# Designing a minibinder for a Nocardia ester cyclase

Target, the Nocardia ester cyclase: MTTVDHRDPDMSSRTVLRGPATDPVVRAKILGVLAVSLLDHGTIDDFATIIAPQAVNRPGDYAPPACRATGPGAVYATSMWLRRTFSDLKWTIRALSADESRVVVRADMTGRHTSDLVLHGDDGLPCRTLRASNLRFTVTRTYRLRISDARIIERSVDFGELGPE

Starting binder: MTEEEKELLETLRDLAHFMSLIMGDKGFAEYMEKQINRIKNLEDLKKGEKYLREMAEIYDEIQIARISGDKEKKKKLEKEFKKVEKKIEKL

Predicted complex (target, then binder):
């Protein structure tokens, strides 16, 4: 045994999330909690920890083009779009169900509409702007995630980030 | 109508569209549009706008009570909503 390889680097226990002893269902639940809880404060590096590089992000209608791309950048862009538009954003998780490869998170999203909301069409171009209304809101969102190799490979939200038109 | 009043009406219409979009309540958004069309013809448009915003804020509180299952708070808030509704109807 060489000094470097007394341990396989991918077998070292760095975090509970990726350790070999972590129950896959518990890991999936942690990923689901993080995928939602990071939306109001996460950095690009935070999302890169949980989102696979080529993950599919499905933010629904009206999202900016960057949100419809792939990987952690698309999820981060989604988070930033919501954070730039709404103040006092908070997600409260109400239900969580998972198996080792899929997670469903139901959460309340609360915020206040304090910046202009720019809606983007299917062509990726701005199509409507709603002036900041200053209205406080509370809505329910359901997030669906697919998990592979301890990372999210697909993220969608029922009826989109802004809901159905 | 003054420029301030025109801007106020435009922001109320955007508010109604936002409520329809993010809250998914087309019926309440249509109600708001109806009230906006009525208040634009009133002498005291600012008071009409104030009451409409109060109703929208109470409506959000009703949704919170509904989601949490607090039936008593929901009923109390519905009564408060009707009180504000009566005020705007008297304008």
């Amino acid at each position: 045994m060489t000094t470097v390889d007394h341990r396989d680097p991918d077998m070292s226990s760095r975090t509970v999330l990726r350790g070999p002893a972590t129950d896959p269902v518990v890991r999936a639940k942690i990923l689901g909690v993080l995928a939602v809880s990071l939306l109001d404060h996460g950095t690009i590096d935070d999302f890169a920890t949980i989102i696979a590089p080529q993950a599919v992000n499905r933010p629904g209608d009206y999202a900016p083009p960057a949100c419809r791309a792939t990987g952690p950048g698309a999820v981060y862009a989604t988070s930033m779009w919501l954070r730039r538009t709404f103040s006092d954003l908070k997600w409260t998780i109400r239900a969580l169900s998972a198996d080792e490869s899929r997670v469903v998170v139901r959460a309340d999203m609360t915020g206040r509409h304090t910046s202009d909301l720019v809606l983007h069409g299917d062509d990726g171009l701005p199509c409507r702007t709603l002036r900041a209304s200053n209205l406080r809101f509370t809505v329910t969102r359901t997030y669906r995630l697919r998990i592979s190799d301890a990372r999210i490979i697909e993220r969608s939200v029922d009826f989109g980030e802004l809901g159905p038109e | 109508m003054t420029e301030e009043e025109k801007e106020l009406l435009e922001t109320l219409r955007d508010l109604a569209h936002f409520m329809s979009l993010i809250m998914g309540d087309k019926g309440f958004a249509e109600y708001m549009e109806k009230q906006i069309n009525r208040i634009k013809n009133l002498e005291d448009l600012k008071k009409g706008e104030k009451y409409l915003r109060e109703m929208a804020e109470i409506y959000d509180e009703i949704q919170i009570a509904r989601i949490s299952g607090d039936k008593e708070k929901k009923k109390k808030l519905e009564k408060e909503f009707k009180k504000v509704e009566k005020k705007i109807e008297k304008l």

All structures and binding changes here come from computational predictions, not measurements.

## 1. A29K

Does A29K make the binder bind the target better? Yes, predicted binding goes up. Neither alanine nor lysine keeps a steady target contact from this helix 2 position, and binder E10 loses its salt bridge to target R131, so the contacts do not explain the gain. A29K enters the working design.

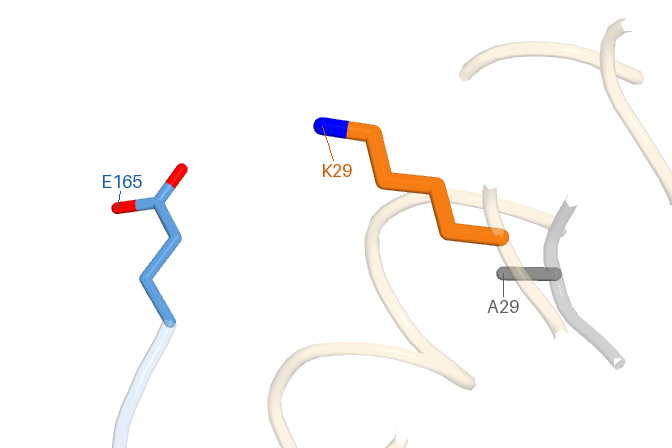
A29K and target E165, with the old side chain gray, the new one orange and target residues blue. These views use one predicted model apiece and draw its polar contacts as dashes; the text follows the consensus of the predictions, so the two can differ.

## 2. D60L

Is D60L a downgrade from the working design? Yes, a predicted downgrade. In helix 3, D60 rests against target F137 and hydrogen-bonds to the T138 backbone. Leucine's side chain cannot form that bond and meets target L135 instead. The pose shifts, and binder L21 and I22 leave target L162, suggesting that aspartate helps position the binder.

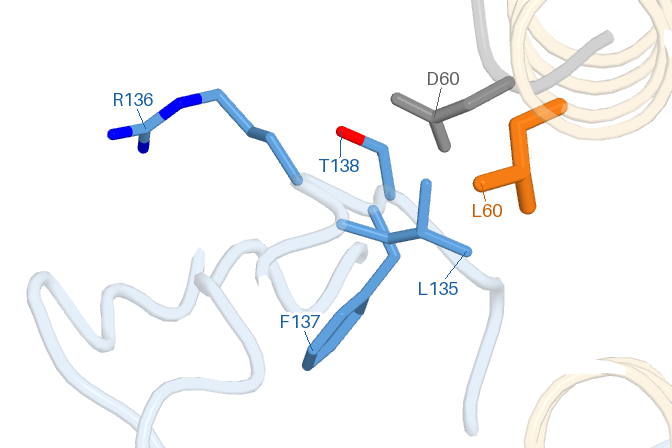
D60L with target L135, R136, F137 and T138.

## 3. F18V

What verdict does F18V earn? Strongly unfavorable: predicted binding falls sharply. From helix 1, F18 nestles among target F86, H113, L117 and F137. With valine, the model finds no reliable placement for the binder, probably because the short side chain cannot fill this largely hydrophobic pocket.

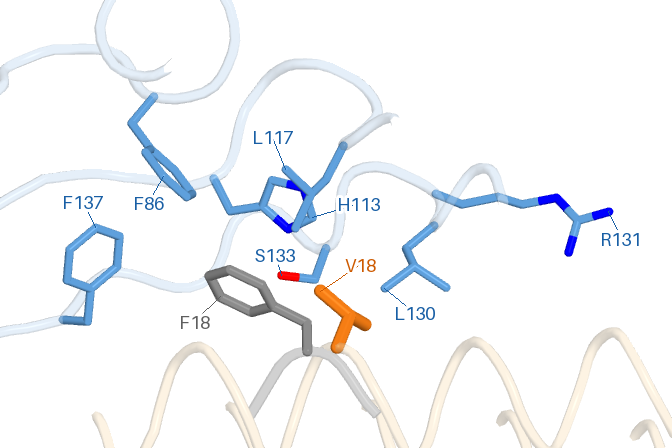
F18V with target residues including F86, H113, L117 and F137.

## 4. F18Q and I22M

If F18Q and I22M go in together, does binding go down? Yes, it is predicted to drop steeply, leaving the pose uncertain. Polar glutamine replaces the pocket's aromatic ring, while flexible methionine replaces a helix 1 isoleucine that lies against target F137, V139 and L162. Losing F18 could be enough, but the effects cannot be separated.

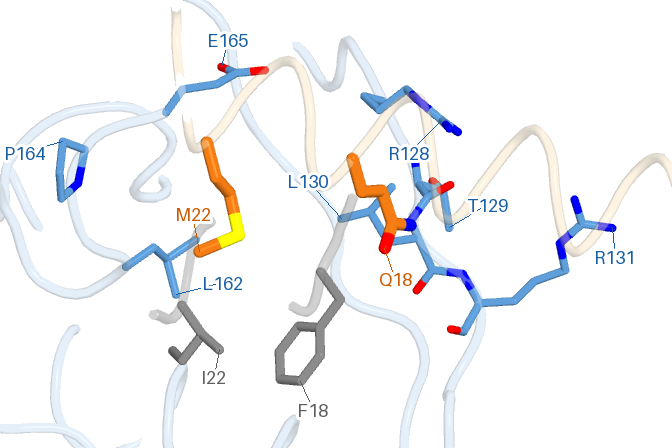
F18Q and I22M laid onto the earlier pose, with target R128 to R131, L162, P164 and E165.

## 5. D14N and H17L

Do D14N and H17L improve binding? No, modelled binding is much worse. In helix 1, D14 forms salt bridges with target R128 and R131 and hydrogen-bonds to the R131 backbone. Neutral asparagine keeps only its contact with target L130. Leucine at 17 touches L130, as histidine does, and adds R128. The missing charge is the likelier cause, though neither mutation is tested alone.

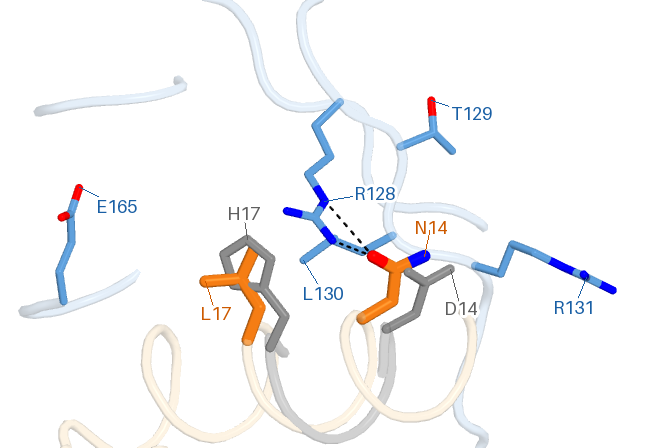
D14N and H17L with target R128, T129, L130, R131 and E165.

## 6. E57D

Should E57D count as a downgrade? No, the prediction is essentially a lateral move. E57, in helix 3, leans on target L135, which the shorter aspartate only grazes. That contact appears to matter little, and the working design keeps E57.

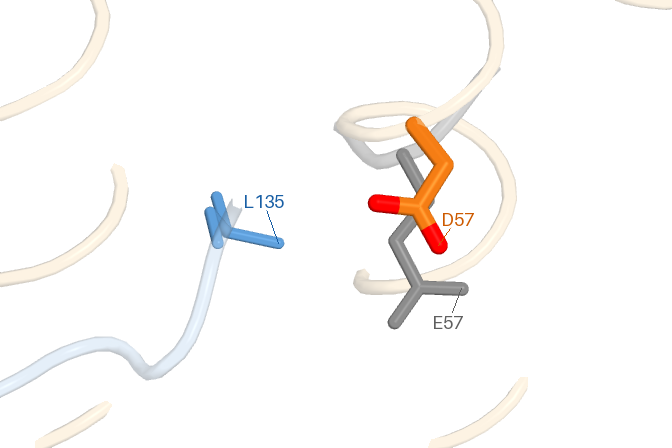
E57D with target L135.

## 7. T11W

How does T11W rate for binding? Unfavorably: computed binding goes down. T11, in helix 1, only brushes target R131. Tryptophan makes fuller contact there, but binder D60 loses its hydrogen bond to the target's T138 backbone. The bulky ring may gain local packing at the expense of the fit elsewhere.

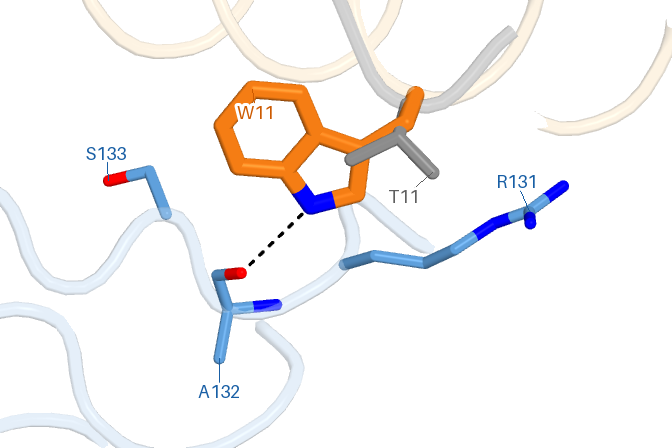
T11W with target R131, A132 and S133.

## 8. E10Q and D60W

Does binding drop with E10Q and D60W? Yes, the predicted drop is large. Position 10, in helix 1, trades a faint contact with target R131 for one with R128. W60 meets target L135 and F137 and hydrogen-bonds to the backbone of R136 instead of T138. Binder L15, L21 and I22 each lose a hydrophobic contact. As with D60L, replacing aspartate may unsettle the interface, although E10Q could contribute.

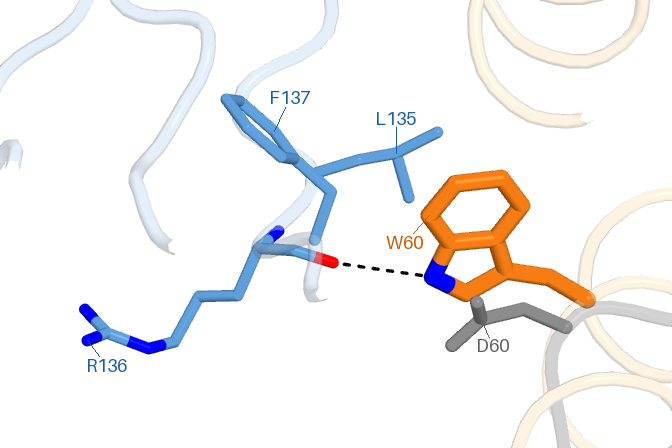
D60W with target L135, R136 and F137, the old binder laid onto the new pose.

## 9. M19R

Does M19R strengthen binding? No, it is predicted to bind far worse. M19, in helix 1, lies against target L135, which arginine hardly reaches, and binder D60 again loses its bond to the target's T138 backbone. A positive charge probably suits this hydrophobic spot poorly.

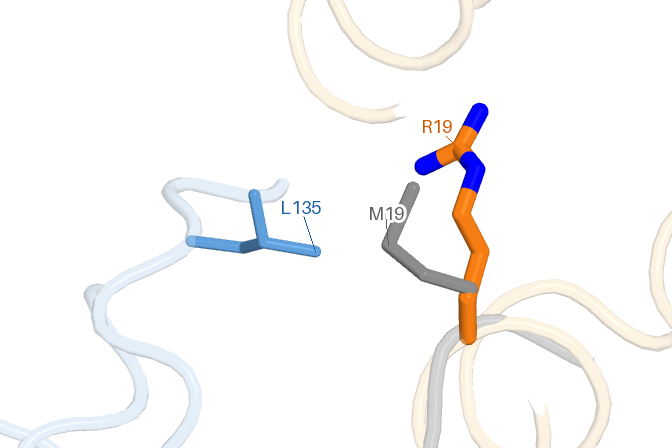
M19R with target L135.

## 10. E10W and Q63E

Is the pair E10W and Q63E a step down? No, it is a large predicted upgrade. Where E10 only skims target R131, W10 hydrogen-bonds to it through its own backbone. In helix 3, Q63 has no steady partner, whereas E63 settles against target T138.

Elsewhere, binder E7 gains a salt bridge to target R131, F18 reaches target L135, and D60 adds a hydrogen bond to target T138, while binder M19, L21 and I22 each give up a contact. The gain may reflect a better overall fit and cannot be assigned to either mutation. Both join A29K in the working design.

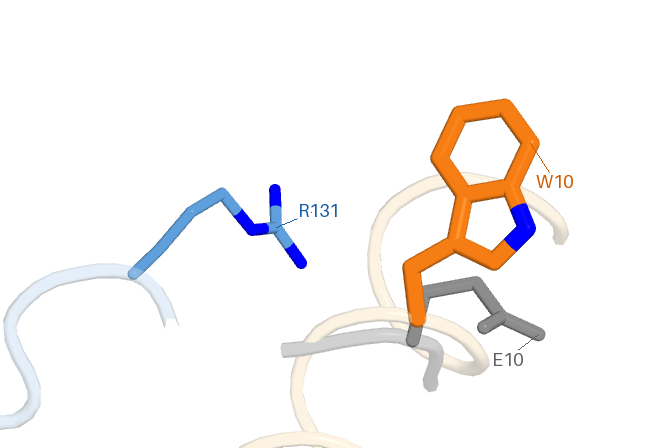
E10W with target R131.

## 11. F18R and A56P

What is the verdict on F18R with A56P? Very unfavorable: computed binding plunges, and no dependable pose emerges. Arginine brings charge to F18's hydrophobic pocket. Proline may distort helix 3 where A56 touches target L135. Either could account for the loss.

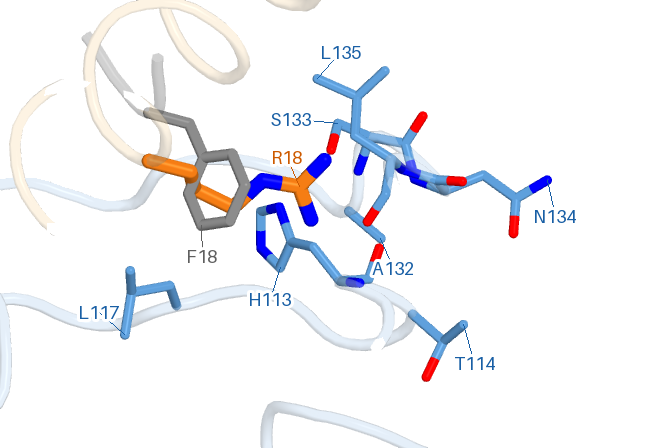
F18R laid onto the earlier pose, with target residues including H113, L117 and L135.

## 12. E7R

If E7R is introduced, does binding fall? Yes, steeply, in the prediction. E7, in helix 1, forms a salt bridge with target R131, whereas arginine finds no steady partner. The pose shifts, and binder W10, T11 and D14 each lose an interaction with R131. Repulsion between like charges plausibly disrupts this cluster.

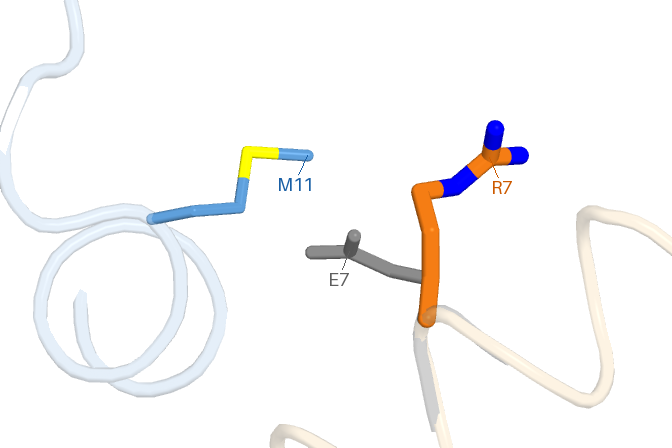
E7R with target M11, the old binder laid onto the new pose.

## 13. L15T and F18Y

Do L15T and F18Y give better binding? No, modelled binding is far worse, with no trustworthy pose. Threonine is smaller and more polar than the helix 1 leucine that covers target S133 and L135. Tyrosine keeps the ring at 18 but adds a hydroxyl that the pocket may not accommodate. Their separate costs are unknown.

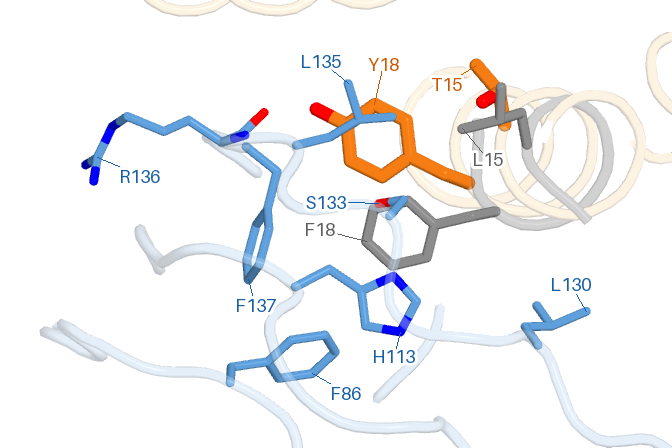
L15T and F18Y laid onto the earlier pose, with target residues including F86, H113, S133, L135 and F137.

## 14. H17Y

Would H17Y be a downgrade? No, predicted binding is about level. H17 hydrogen-bonds to target R128 and touches L130. Tyrosine spreads across target L119, R128, L130 and E165, hydrogen-bonding to E165 instead. The new contacts may simply offset the lost bond, and H17 stays.

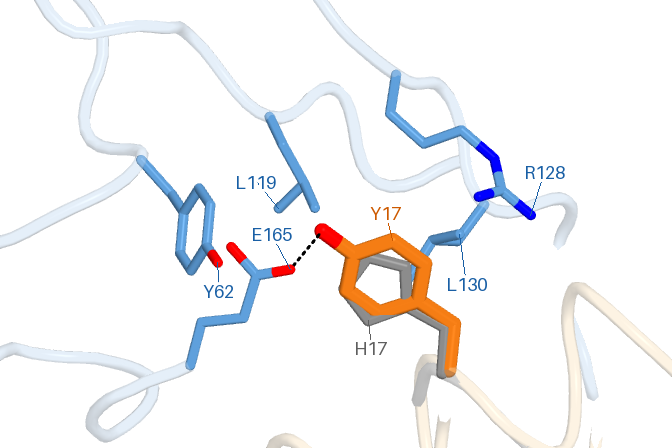
H17Y with target Y62, L119, R128, L130 and E165.

## 15. D14Y and F18W

How should D14Y with F18W be judged? Highly unfavorable: expected binding falls a long way, and the binder cannot be placed with confidence. Tyrosine removes the charge that pairs with target R128 and R131, while tryptophan may overfill F18's pocket. Either or both could be responsible.

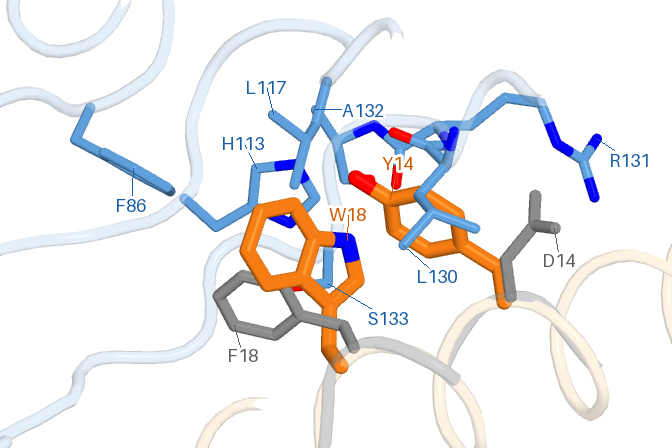
D14Y and F18W laid onto the earlier pose, with target residues including F86, H113, L117 and R131.

## 16. E7D and H17Y

With E7D and H17Y, does binding decline? No, it is predicted to hold steady. Aspartate preserves the salt bridge to target R131, suggesting that charge matters more than length at position 7. Y17 again swaps the hydrogen bond to target R128 for broader packing, while binder K26 loses touch with target E165. Neither mutation is kept.

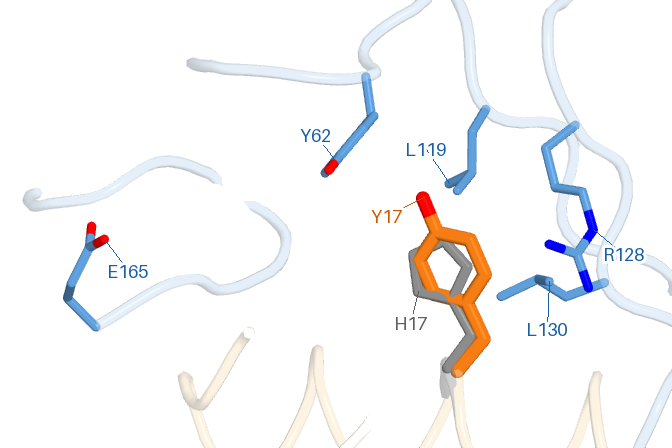
H17Y with target Y62, L119, R128, L130 and E165.

## 17. F18K and D60Q

Do F18K and D60Q help binding? No, predicted binding is much weaker, and the pose is unresolved. Lysine puts a charge where F18 fills the pocket, and glutamine lengthens and neutralizes the side chain that hydrogen-bonds to target T138. The result fits the other F18 replacements, so it says little about D60Q itself.

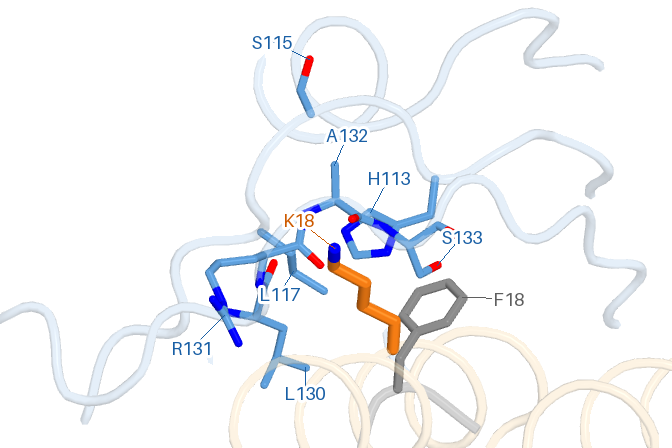
F18K laid onto the earlier pose, with target residues including H113, L117 and L130.

## What this target wants

The best design is design 10, which carries A29K, E10W and Q63E. It has a confidently modelled interface and is predicted to bind far better than the start.

Final binder: MTEEEKELLWTLRDLAHFMSLIMGDKGFKEYMEKQINRIKNLEDLKKGEKYLREMAEIYDEIEIARISGDKEKKKKLEKEFKKVEKKIEKL

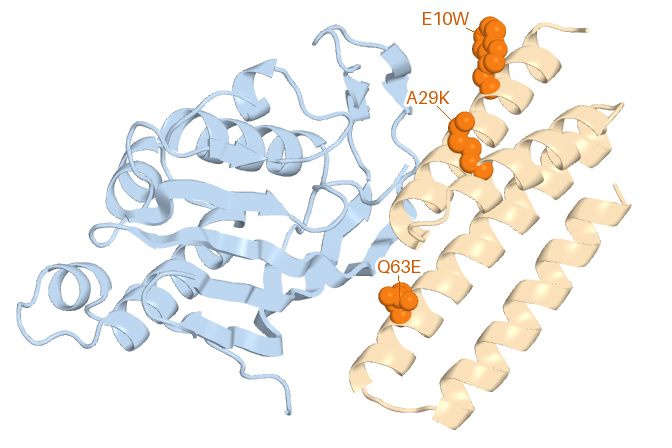
The final complex, with the target pale blue, the binder pale orange and side chains that differ from the start as orange spheres.

The predictions favor phenylalanine at binder position 18, among target F86, H113, L117, L135 and F137. Every design replacing it loses its pose, though only valine is tested alone. They also favor keeping nearby L15, M19 and I22 hydrophobic, with the most direct evidence at 19.

Facing target R128 and R131, they favor acidic side chains: glutamate or aspartate at binder position 7, and aspartate at 14. Position 17 accepts histidine or tyrosine. In helix 3, they favor D60 hydrogen-bonding to target T138. W10 and E63 are favored as a pair, and K29 for reasons the contacts leave unclear.

The modelled results argue against arginine at binder positions 7 and 19, tryptophan at 11, and large hydrophobic residues at 60. Extra packing appears to be of little use when it costs an existing hydrogen bond or salt bridge.